The target is a polyketide cyclase/dehydrase from Bacteroidota, and the sequence shown may be one domain of it.

Target sequence: MKNCLLGIILYLTWCIPYPLAQTLDQVNWPAGFSPKESSIYVENQIDIQAPPGKVWQELIQAEDWPSWYYGASEVQILGETPGKRLGEGSLFSWKTMGMVFTSAVLAFDPEAQLSWISKKKSIQGFHVWRIIATDTGCRVITAESQNGWLTRMEKLFQPKKLYNQHADWLQLLKERVEPKDTFATIPDPNCP

Starting binder, a 64-residue minibinder: MKKKYTEKEKDEILEEIRKEALEDFNLWLKYNNPDGKDPVFVKAATAVKKIFVKEDLAETRAEL

Structure prediction before any mutation:
Amino acid sequence: MKNCLLGIILYLTWCIPYPLAQTLDQVNWPAGFSPKESSIYVENQIDIQAPPGKVWQELIQAEDWPSWYYGASEVQILGETPGKRLGEGSLFSWKTMGMVFTSAVLAFDPEAQLSWISKKKSIQGFHVWRIIATDTGCRVITAESQNGWLTRMEKLFQPKKLYNQHADWLQLLKERVEPKDTFATIPDPNCP
Amino acid sequence: MKKKYTEKEKDEILEEIRKEALEDFNLWLKYNNPDGKDPVFVKAATAVKKIFVKEDLAETRAEL
């Protein structure tokens, strides 16, 4: 009787995603950008049937994001290596939310964590990706915390937009890295 | 590192922040309401223009 209840509790805990904040405990949040401090915080995850390394390579090839993700355009890695990969301390310019940002890579842990900070006077954002190996591939978590007066307008008029865009980003990443033959006979209506 | 701004310098900095903020707001409006027809965003634009005359000046000035 006790053994059956203990087994059910452990199973439910194991099958229910543990709070995503716990999987992000190792994130070094910049001052003011922790989930509790920020004006907006969104967190999304997806399971991907591909190795962590394939996911990592797509994330760090930031100039290619516009070819598969509608939320990014005009991405340019600044410095000597145009068209190259993000690295530790990389700066990149890109258009998102209709505005041009310059972003700086903060965490760069190959196949495990990528983060950057983006600042304008009207919006400041910290974005973090975690990749966690699983038996069937990996779990990818993306989270963003935002501050600024335009973030308050976004929250008031578009409260679900950032969450939905990040859900789309994860789904499009999944479709990009997973084997095509598994889904070749079923068109994805969201894939351009 | 911690330069003390004159009142004139604070006024110039606040005006630059106001101009940049209004530019960003207009880009945000165009991104979310490109045809100009969504009445929610039209109402937001009117409200924000009134607020931009006054809002955040005192708080931002204190940060300078």
């Amino acid at each position: 009787m006790k053994n059956c209840l203990l087994g059910i509790i452990l199973y439910l805990t194991w099958c229910i995603p543990y709070p995503l904040a716990q999987t992000l405990d190792q994130v070094n949040w910049p001052a003011g950008f922790s989930p509790k401090e920020s004006s907006i915080y969104v967190e999304n995850q997806i399971d991907i049937q591909a190795p962590p390394g394939k996911v990592w390579q797509e994330l760090i090839q930031a100039e290619d994001w516009p070819s598969w993700y509608y939320g990014a355009s005009e991405v340019q890695i600044l410095g000597e290596t145009p068209g190259k990969r993000l690295g530790e301390g990389s700066l990149f310019s890109w258009k998102t939310m209709g505005m041009v940002f310059t972003s700086a890579v903060l965490a760069f842990d190959p196949e495990a964590q990528l983060s950057w900070i983006s600042k304008k006077k009207s919006i400041q954002g910290f974005h973090v990706w975690r990749i966690i190996a699983t038996d069937t591939g990996c779990r990818v978590i993306t989270a963003e915390s935002q501050n600024g007066w335009l973030t308050r307008m976004e929250k008031l008029f578009q409260p679900k937009k950032l969450y939905n865009q990040h859900a789309d980003w994860l789904q499009l990443l999944k479709e990009r890295v997973e084997p095509k033959d598994t889904f070749a006979t079923i068109p994805d209506p969201n894939c351009p | 590192m911690k330069k003390k701004y004159t009142e004139k310098e604070k006024d110039e900095i606040l005006e630059e922040i106001r101009k940049e903020a209004l530019e960003d707001f207009n880009l945000w409006l165009k991104y979310n309401n490109p045809d100009g027809k969504d009445p929610v965003f039209v109402k937001a634009a009117t409200a924000v223009k009134k607020i931009f005359v006054k809002e955040d000046l005192a708080e931002t000035r204190a940060e300078l």

Structures and outcomes here are all computed, not measured: each verdict comes from how a structure prediction model rates the interface, and no assay stands behind it.

## D24->L/Y31->H/V40->Y

The first candidate carries three substitutions, D24->L and Y31->H on the binder's first helix and V40->Y on its second. Its predicted affinity is lower than that of the starting design, which stays the reference. Neither binder settles into a placement on the target that can be trusted, so no contact can be credited or blamed. The changes remove a negative charge, trade one ring for another and add a bulky aromatic, but their separate effects cannot be told apart.

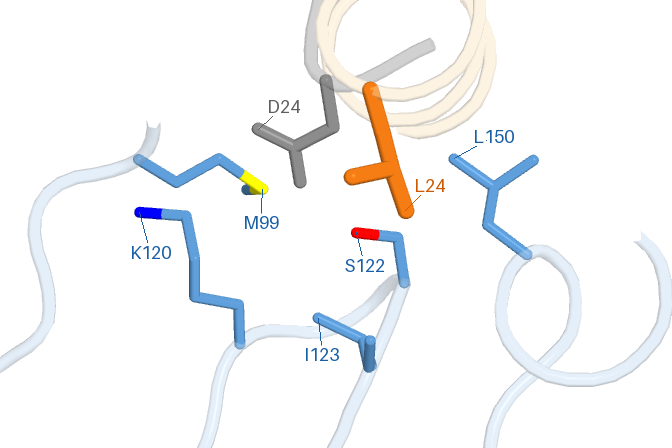
D24->L on the binder, with the old side chain in gray, the new one in orange and target residues M99, K120, S122, I123 and L150 in blue. Throughout, dashed lines are the polar contacts of just the one model drawn; the text goes by what most predictions agree on, which may be fewer bonds.

## F52->I

In this binder, F52->I, on the second helix, is predicted to boost binding, and it is carried forward. In the starting design F52 has no dependable placement against the target. In the new model I52 rests against the target's W149. Isoleucine is smaller than phenylalanine but still greasy, which may let it fit more easily beside the large indole ring.

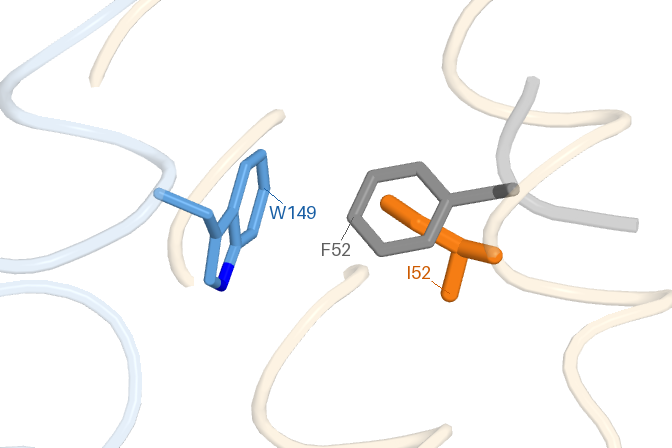
F52->I on the binder, beside target residue W149.

## Y31->D/K49->Y

Following Y31->D on helix 1 and K49->Y on helix 2, the complex with the target is predicted to be far more stable, and both substitutions are kept. Y31 touches the target's M97, G98 and K161 and hydrogen-bonds to Q165. D31 gives up that hydrogen bond, stays against M97 and G98, and forms a salt bridge with K161. K49 has no lasting partner, whereas Y49 lies against W149 and M153.

Nearby, the binder's A45 and V48 now meet F157 and I52 reaches R152, while F25 leaves W149 and V40 leaves F157. Opposite charges at position 31 and an aromatic ring at position 49 both suit their new neighbors, but the two effects are not separated.

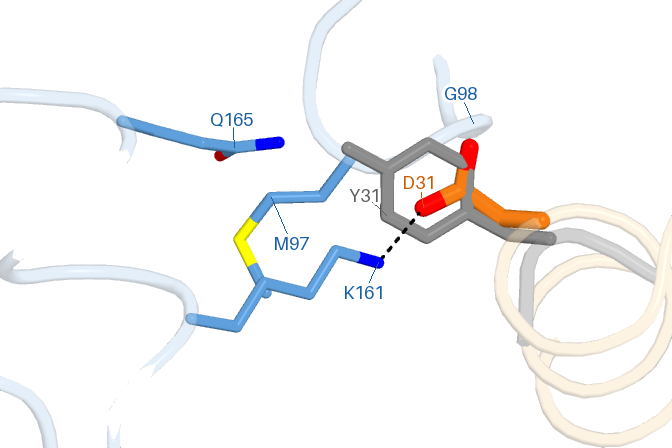
Y31->D on the binder, with target residues M97, G98, K161 and Q165.

## K43->I

The candidate with K43->I, on helix 2, keeps the predicted affinity of the best design so far, which remains in place. Neither the lysine nor the isoleucine makes a lasting contact with the target. Swapping a charged side chain for a greasy one probably matters little here because the position takes no direct part in the interface.

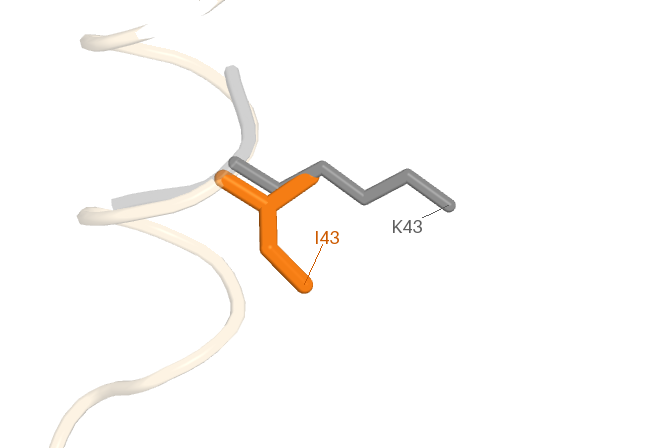
K43->I on the binder, with no target residue close enough to be drawn.

## F41->Y/V53->M

In this binder, F41->Y and V53->M, both on helix 2, together are predicted to reduce binding sharply, so neither is kept. Y41 holds F41's place against the target's F157 and adds a hydrogen bond to Q158. V53 sits against W149, but M53 finds no steady partner.

The losses spread: the binder's A45 and V48 leave F157, and Y49 leaves W149, while F25 gains W149. One new polar contact evidently does not make up for the weakened greasy packing. Which substitution starts the damage is unresolved.

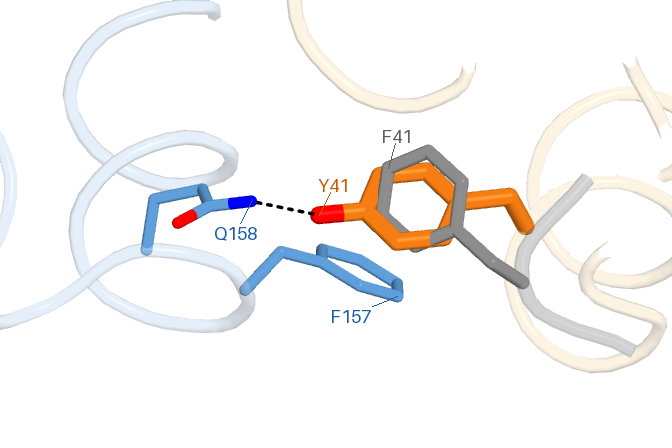
F41->Y on the binder, with target residues F157 and Q158.

## D56->K

Following D56->K, near the end of helix 2, the complex with the target is predicted to be about equally stable, and the best design so far stands. D56 forms a salt bridge with the target's K121 and also touches W149. K56 keeps only the contact with W149, since its positive charge cannot pair with another lysine.

On helix 1, E20 takes up a salt bridge with K121 while I17 lets go of it. That replacement bridge may be why the charge reversal costs so little.

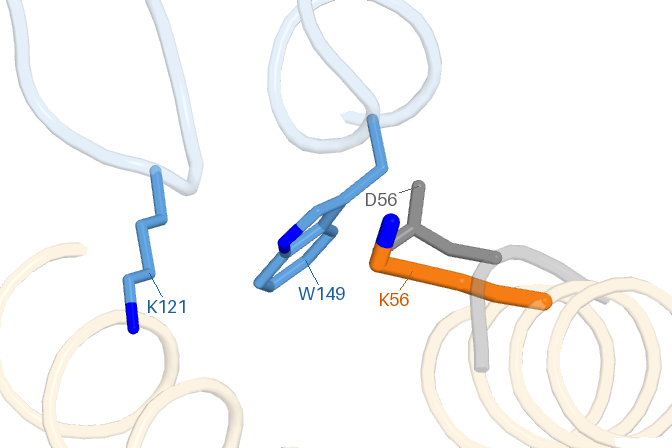
D56->K on the binder, with target residues K121 and W149.

## Y49->W/V53->Y/D56->S

The candidate with Y49->W, V53->Y and D56->S, all on helix 2, has lower predicted affinity than the best design so far and is set aside. W49 still covers the target's W149 and M153, as Y49 does. Y53 has only a marginal contact with W149, where V53 packs firmly. S56 stays near W149 but, being uncharged, loses the salt bridge with K121.

On helix 1, F25 also loses M153. The poorer fit at position 53 may contribute, but the three changes cannot be ranked.

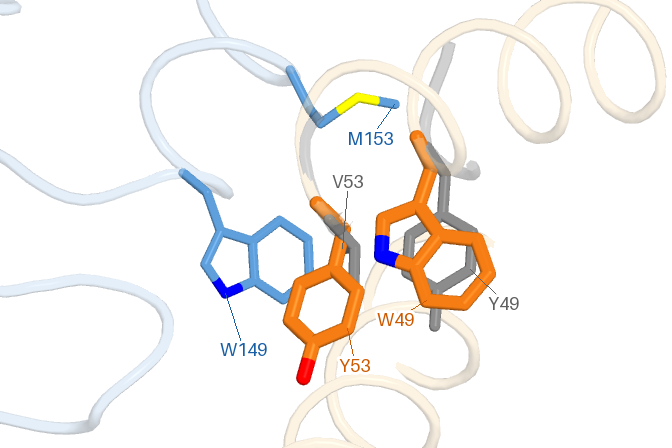
Y49->W and V53->Y on the binder, with target residues W149 and M153.

## F25->I

In this binder, F25->I, on helix 1, is predicted to reduce binding greatly, and phenylalanine stays. F25 packs against the target's M153. With I25 the model no longer gives a dependable placement on the target, so there is no new contact to compare. Isoleucine is greasy too, but smaller and without a ring, which suggests that grease alone is not enough at this position.

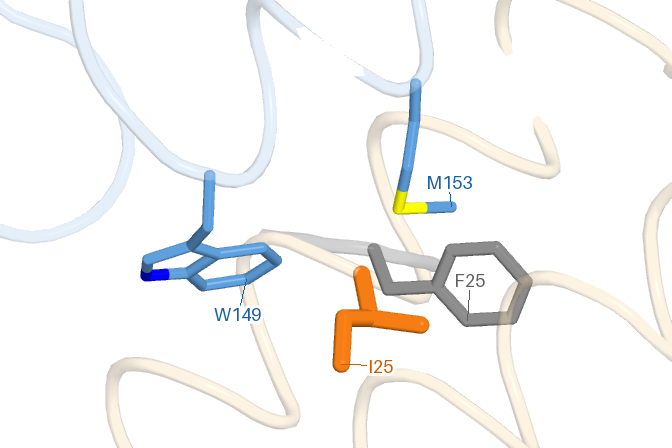
F25->I on the binder, with target residues W149 and M153.

## A45->G/V53->A

Following A45->G and V53->A on helix 2, the complex with the target is predicted to be far less stable, and the best design so far is unchanged. A45 touches the target's F157 and V53 touches W149. Neither replacement has a placement that can be relied on. Both changes trim greasy surface, which may weaken the packing, but this pair alone cannot say which loss weighs more.

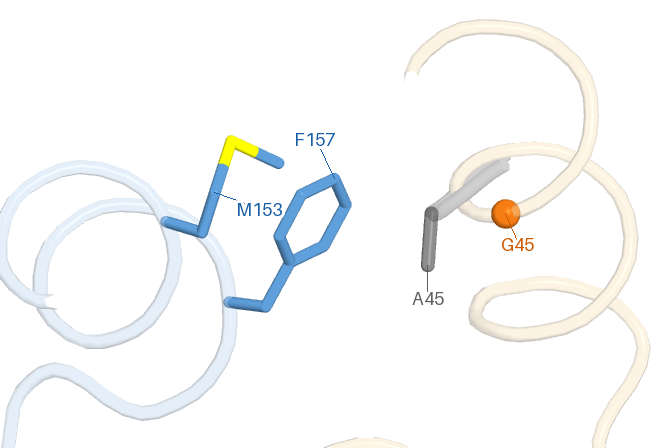
A45->G on the binder, with target residues M153 and F157.

## Y49->L

The candidate with Y49->L, on helix 2, has much lower predicted affinity than the best design so far, and tyrosine is retained. Y49 spans the target's W149 and M153; L49 holds W149 but loses M153. The salt bridge between the binder's D56 and the target's K121 disappears as well. Leucine is smaller and has no aromatic ring, so it probably covers this patch less fully.

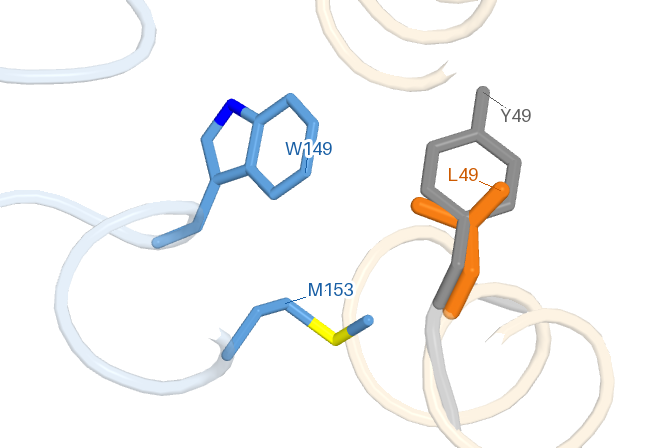
Y49->L on the binder, with target residues W149 and M153.

## A45->G

In this binder, A45->G, now tested alone on helix 2, is predicted to reduce binding greatly, so alanine stays. A45 rests against the target's F157, and with G45 no trustworthy placement remains. The difference is a single methyl group. Its loss removes a little greasy contact, and glycine also tends to loosen helices; either could contribute. This substitution is enough by itself for a large predicted loss, though V53->A may still add harm of its own.

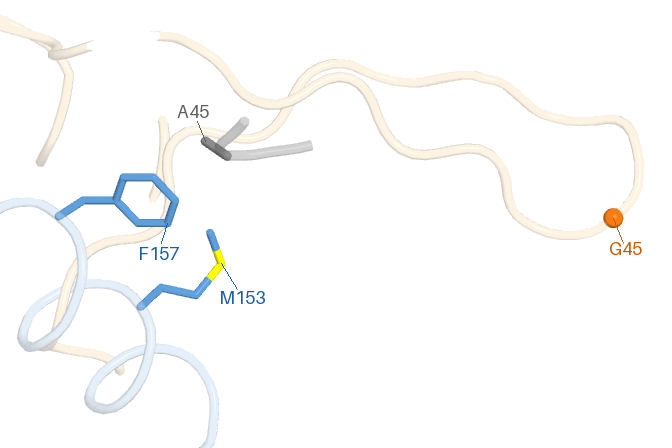
A45->G on the binder, laid onto the earlier design's pose, with target residues M153 and F157.

## A21->D

Following A21->D, on helix 1, the complex with the target is predicted to be about equally stable, and the best design so far holds. A21 packs against the target's W149. D21 keeps that contact and adds a hydrogen bond to the same residue. The added polar contact may be offset by the cost of placing a charge beside a largely greasy ring.

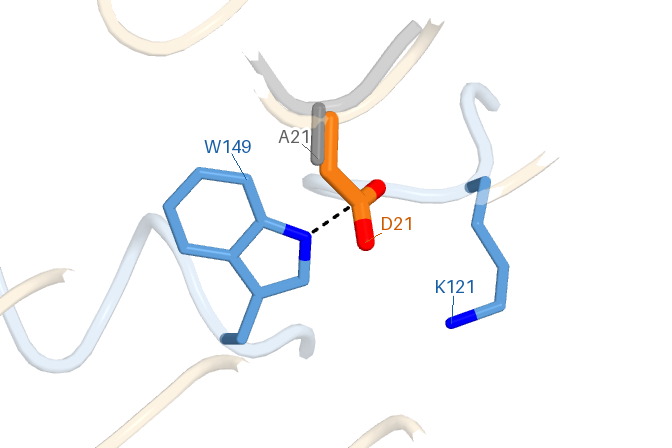
A21->D on the binder, with target residues K121 and W149.

## L27->M/A45->L/I52->M

The candidate with L27->M on helix 1 and A45->L and I52->M on helix 2 has lower predicted affinity than the best design so far, and none of the three is kept. L27 packs on the target's M99, but M27 only grazes G98 and M99. L45 still meets F157 and adds M153. M52 keeps all of I52's neighbors: W149, R152 and M153.

Elsewhere, the binder's D24 gains K120 and W28 gains E154, while A44 loses F157 and E55 loses its salt bridge with R152. Extra bulk at position 45 may disturb its surroundings, but the joint change leaves this open.

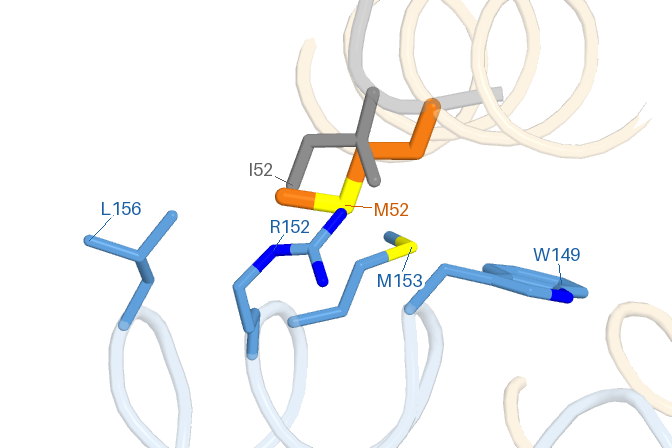
I52->M on the binder, with target residues W149, R152, M153 and L156.

## L22->R/K37->D/V48->A

In this binder, L22->R on helix 1, K37->D in the loop between the helices and V48->A on helix 2 together are predicted to boost binding, and all three are carried forward. Positions 22 and 37 have no steady contact with the target before or after. A48 meets M153 and F157 just as V48 does, despite being smaller.

The salt bridge between the binder's D56 and the target's K121 is lost, yet the prediction improves. The contacts do not explain the gain, and no single substitution can claim it.

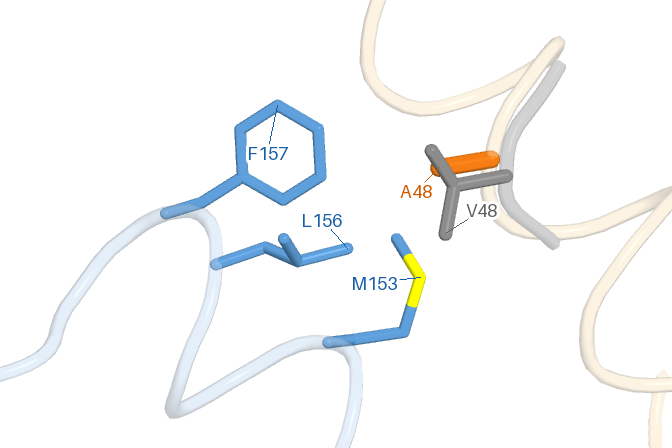
V48->A on the binder, with target residues M153, L156 and F157.

## F25->Y

Following F25->Y, on helix 1, the complex with the target is predicted to be about equally stable, so the best design so far is kept. Y25 packs on the target's M153 just as F25 does. The two side chains share the same ring and differ by one hydroxyl group, which fits the unchanged result.

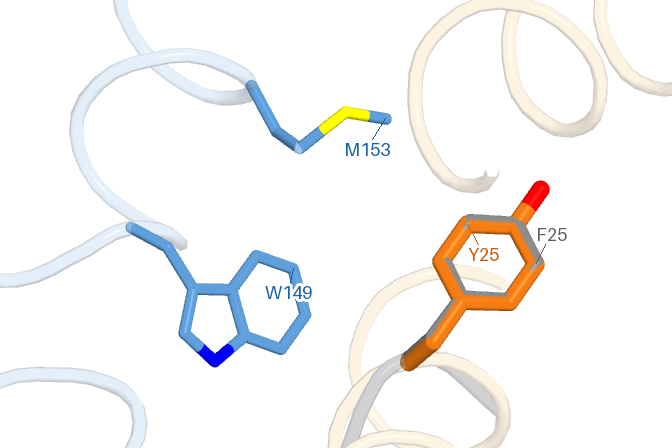
F25->Y on the binder, with target residues W149 and M153.

## I17->Y/D56->F

The candidate with I17->Y on helix 1 and D56->F on helix 2 retains the predicted affinity of the best design so far, which is not replaced. Y17 stays on the target's K121, as I17 does, and F56 stays on W149, as D56 does. D56 no longer has a salt bridge to lose in this background, so removing its charge may cost little.

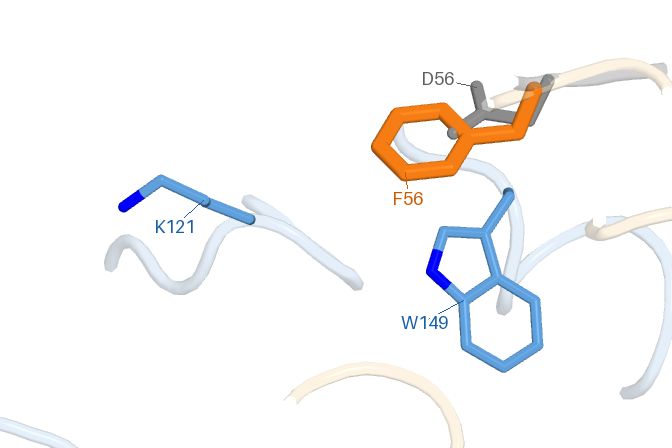
D56->F on the binder, with target residues K121 and W149.

## D24->Y/E55->Q

In this binder, D24->Y on helix 1 and E55->Q on helix 2 together are predicted to reduce binding severely, and both are dropped. D24 touches the target's M99 and S122, hydrogen-bonds to S122 and forms a salt bridge with K120. Y24 instead meets L150, M153 and E154 and hydrogen-bonds to Q158. E55 has a salt bridge with R152, while Q55 has no lasting partner.

The whole binder shifts on the target: L27 leaves M99, and W28 leaves L150 and M153. Two negative charges that face positive partners are gone, a likely part of the loss, though their shares are unknown.

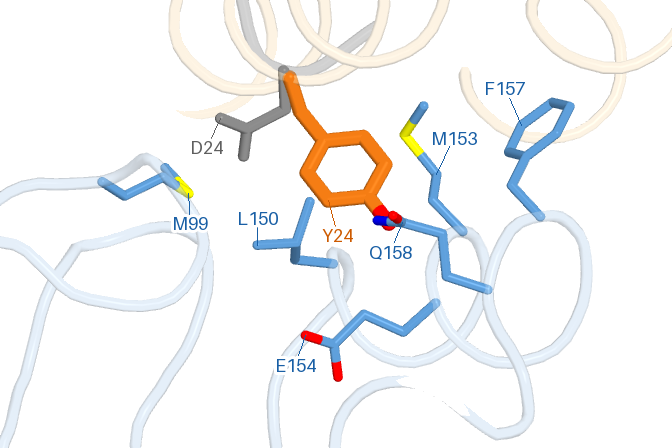
D24->Y on the binder, with the old binder laid onto the new pose and target residues M99, L150, M153, E154, F157 and Q158.

## The best design and what this target wants

The overall best is the design that carries F52->I, Y31->D, K49->Y, L22->R, K37->D and V48->A. It is predicted to bind far better than the starting design, with a confidently modelled interface.

Final binder: MKKKYTEKEKDEILEEIRKEAREDFNLWLKDNNPDGDDPVFVKAATAAYKIIVKEDLAETRAEL

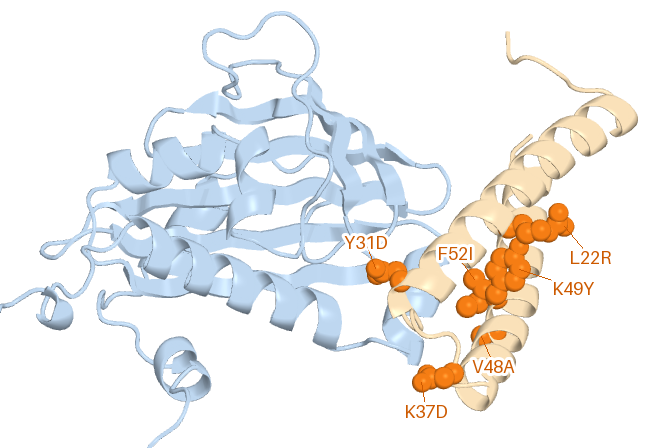
The whole final complex, with the target in pale blue, the binder in pale orange and the side chains that differ from the start as orange spheres.

The predictions favor a binder whose two helices cover a greasy patch made by the target's W149, M153 and F157, with acidic side chains at the rim.

At position 25 they favor an aromatic ring: phenylalanine and tyrosine do equally well, and isoleucine does far worse. At 49 tyrosine is clearly favored over leucine; tryptophan keeps the same contacts but was tried only among other changes. Position 45 wants alanine. Glycine alone is very costly, and leucine appears only in a weaker combination. Isoleucine is preferred to phenylalanine at 52, and valine looks sensible at 53, where methionine, tyrosine and alanine all sit in weaker candidates, never alone.

The target's K120, K161 and R152 invite negative charge, met by D24, D31 and E55. Keeping these acids is prudent, though none was tested in isolation. The bridge from D56 to K121 seems dispensable, since lysine at 56 changes little.

Positions 21 and 43 tolerate the single changes tried. What to avoid, on these predictions, is trimming the greasy core or trading it for a lone new polar contact.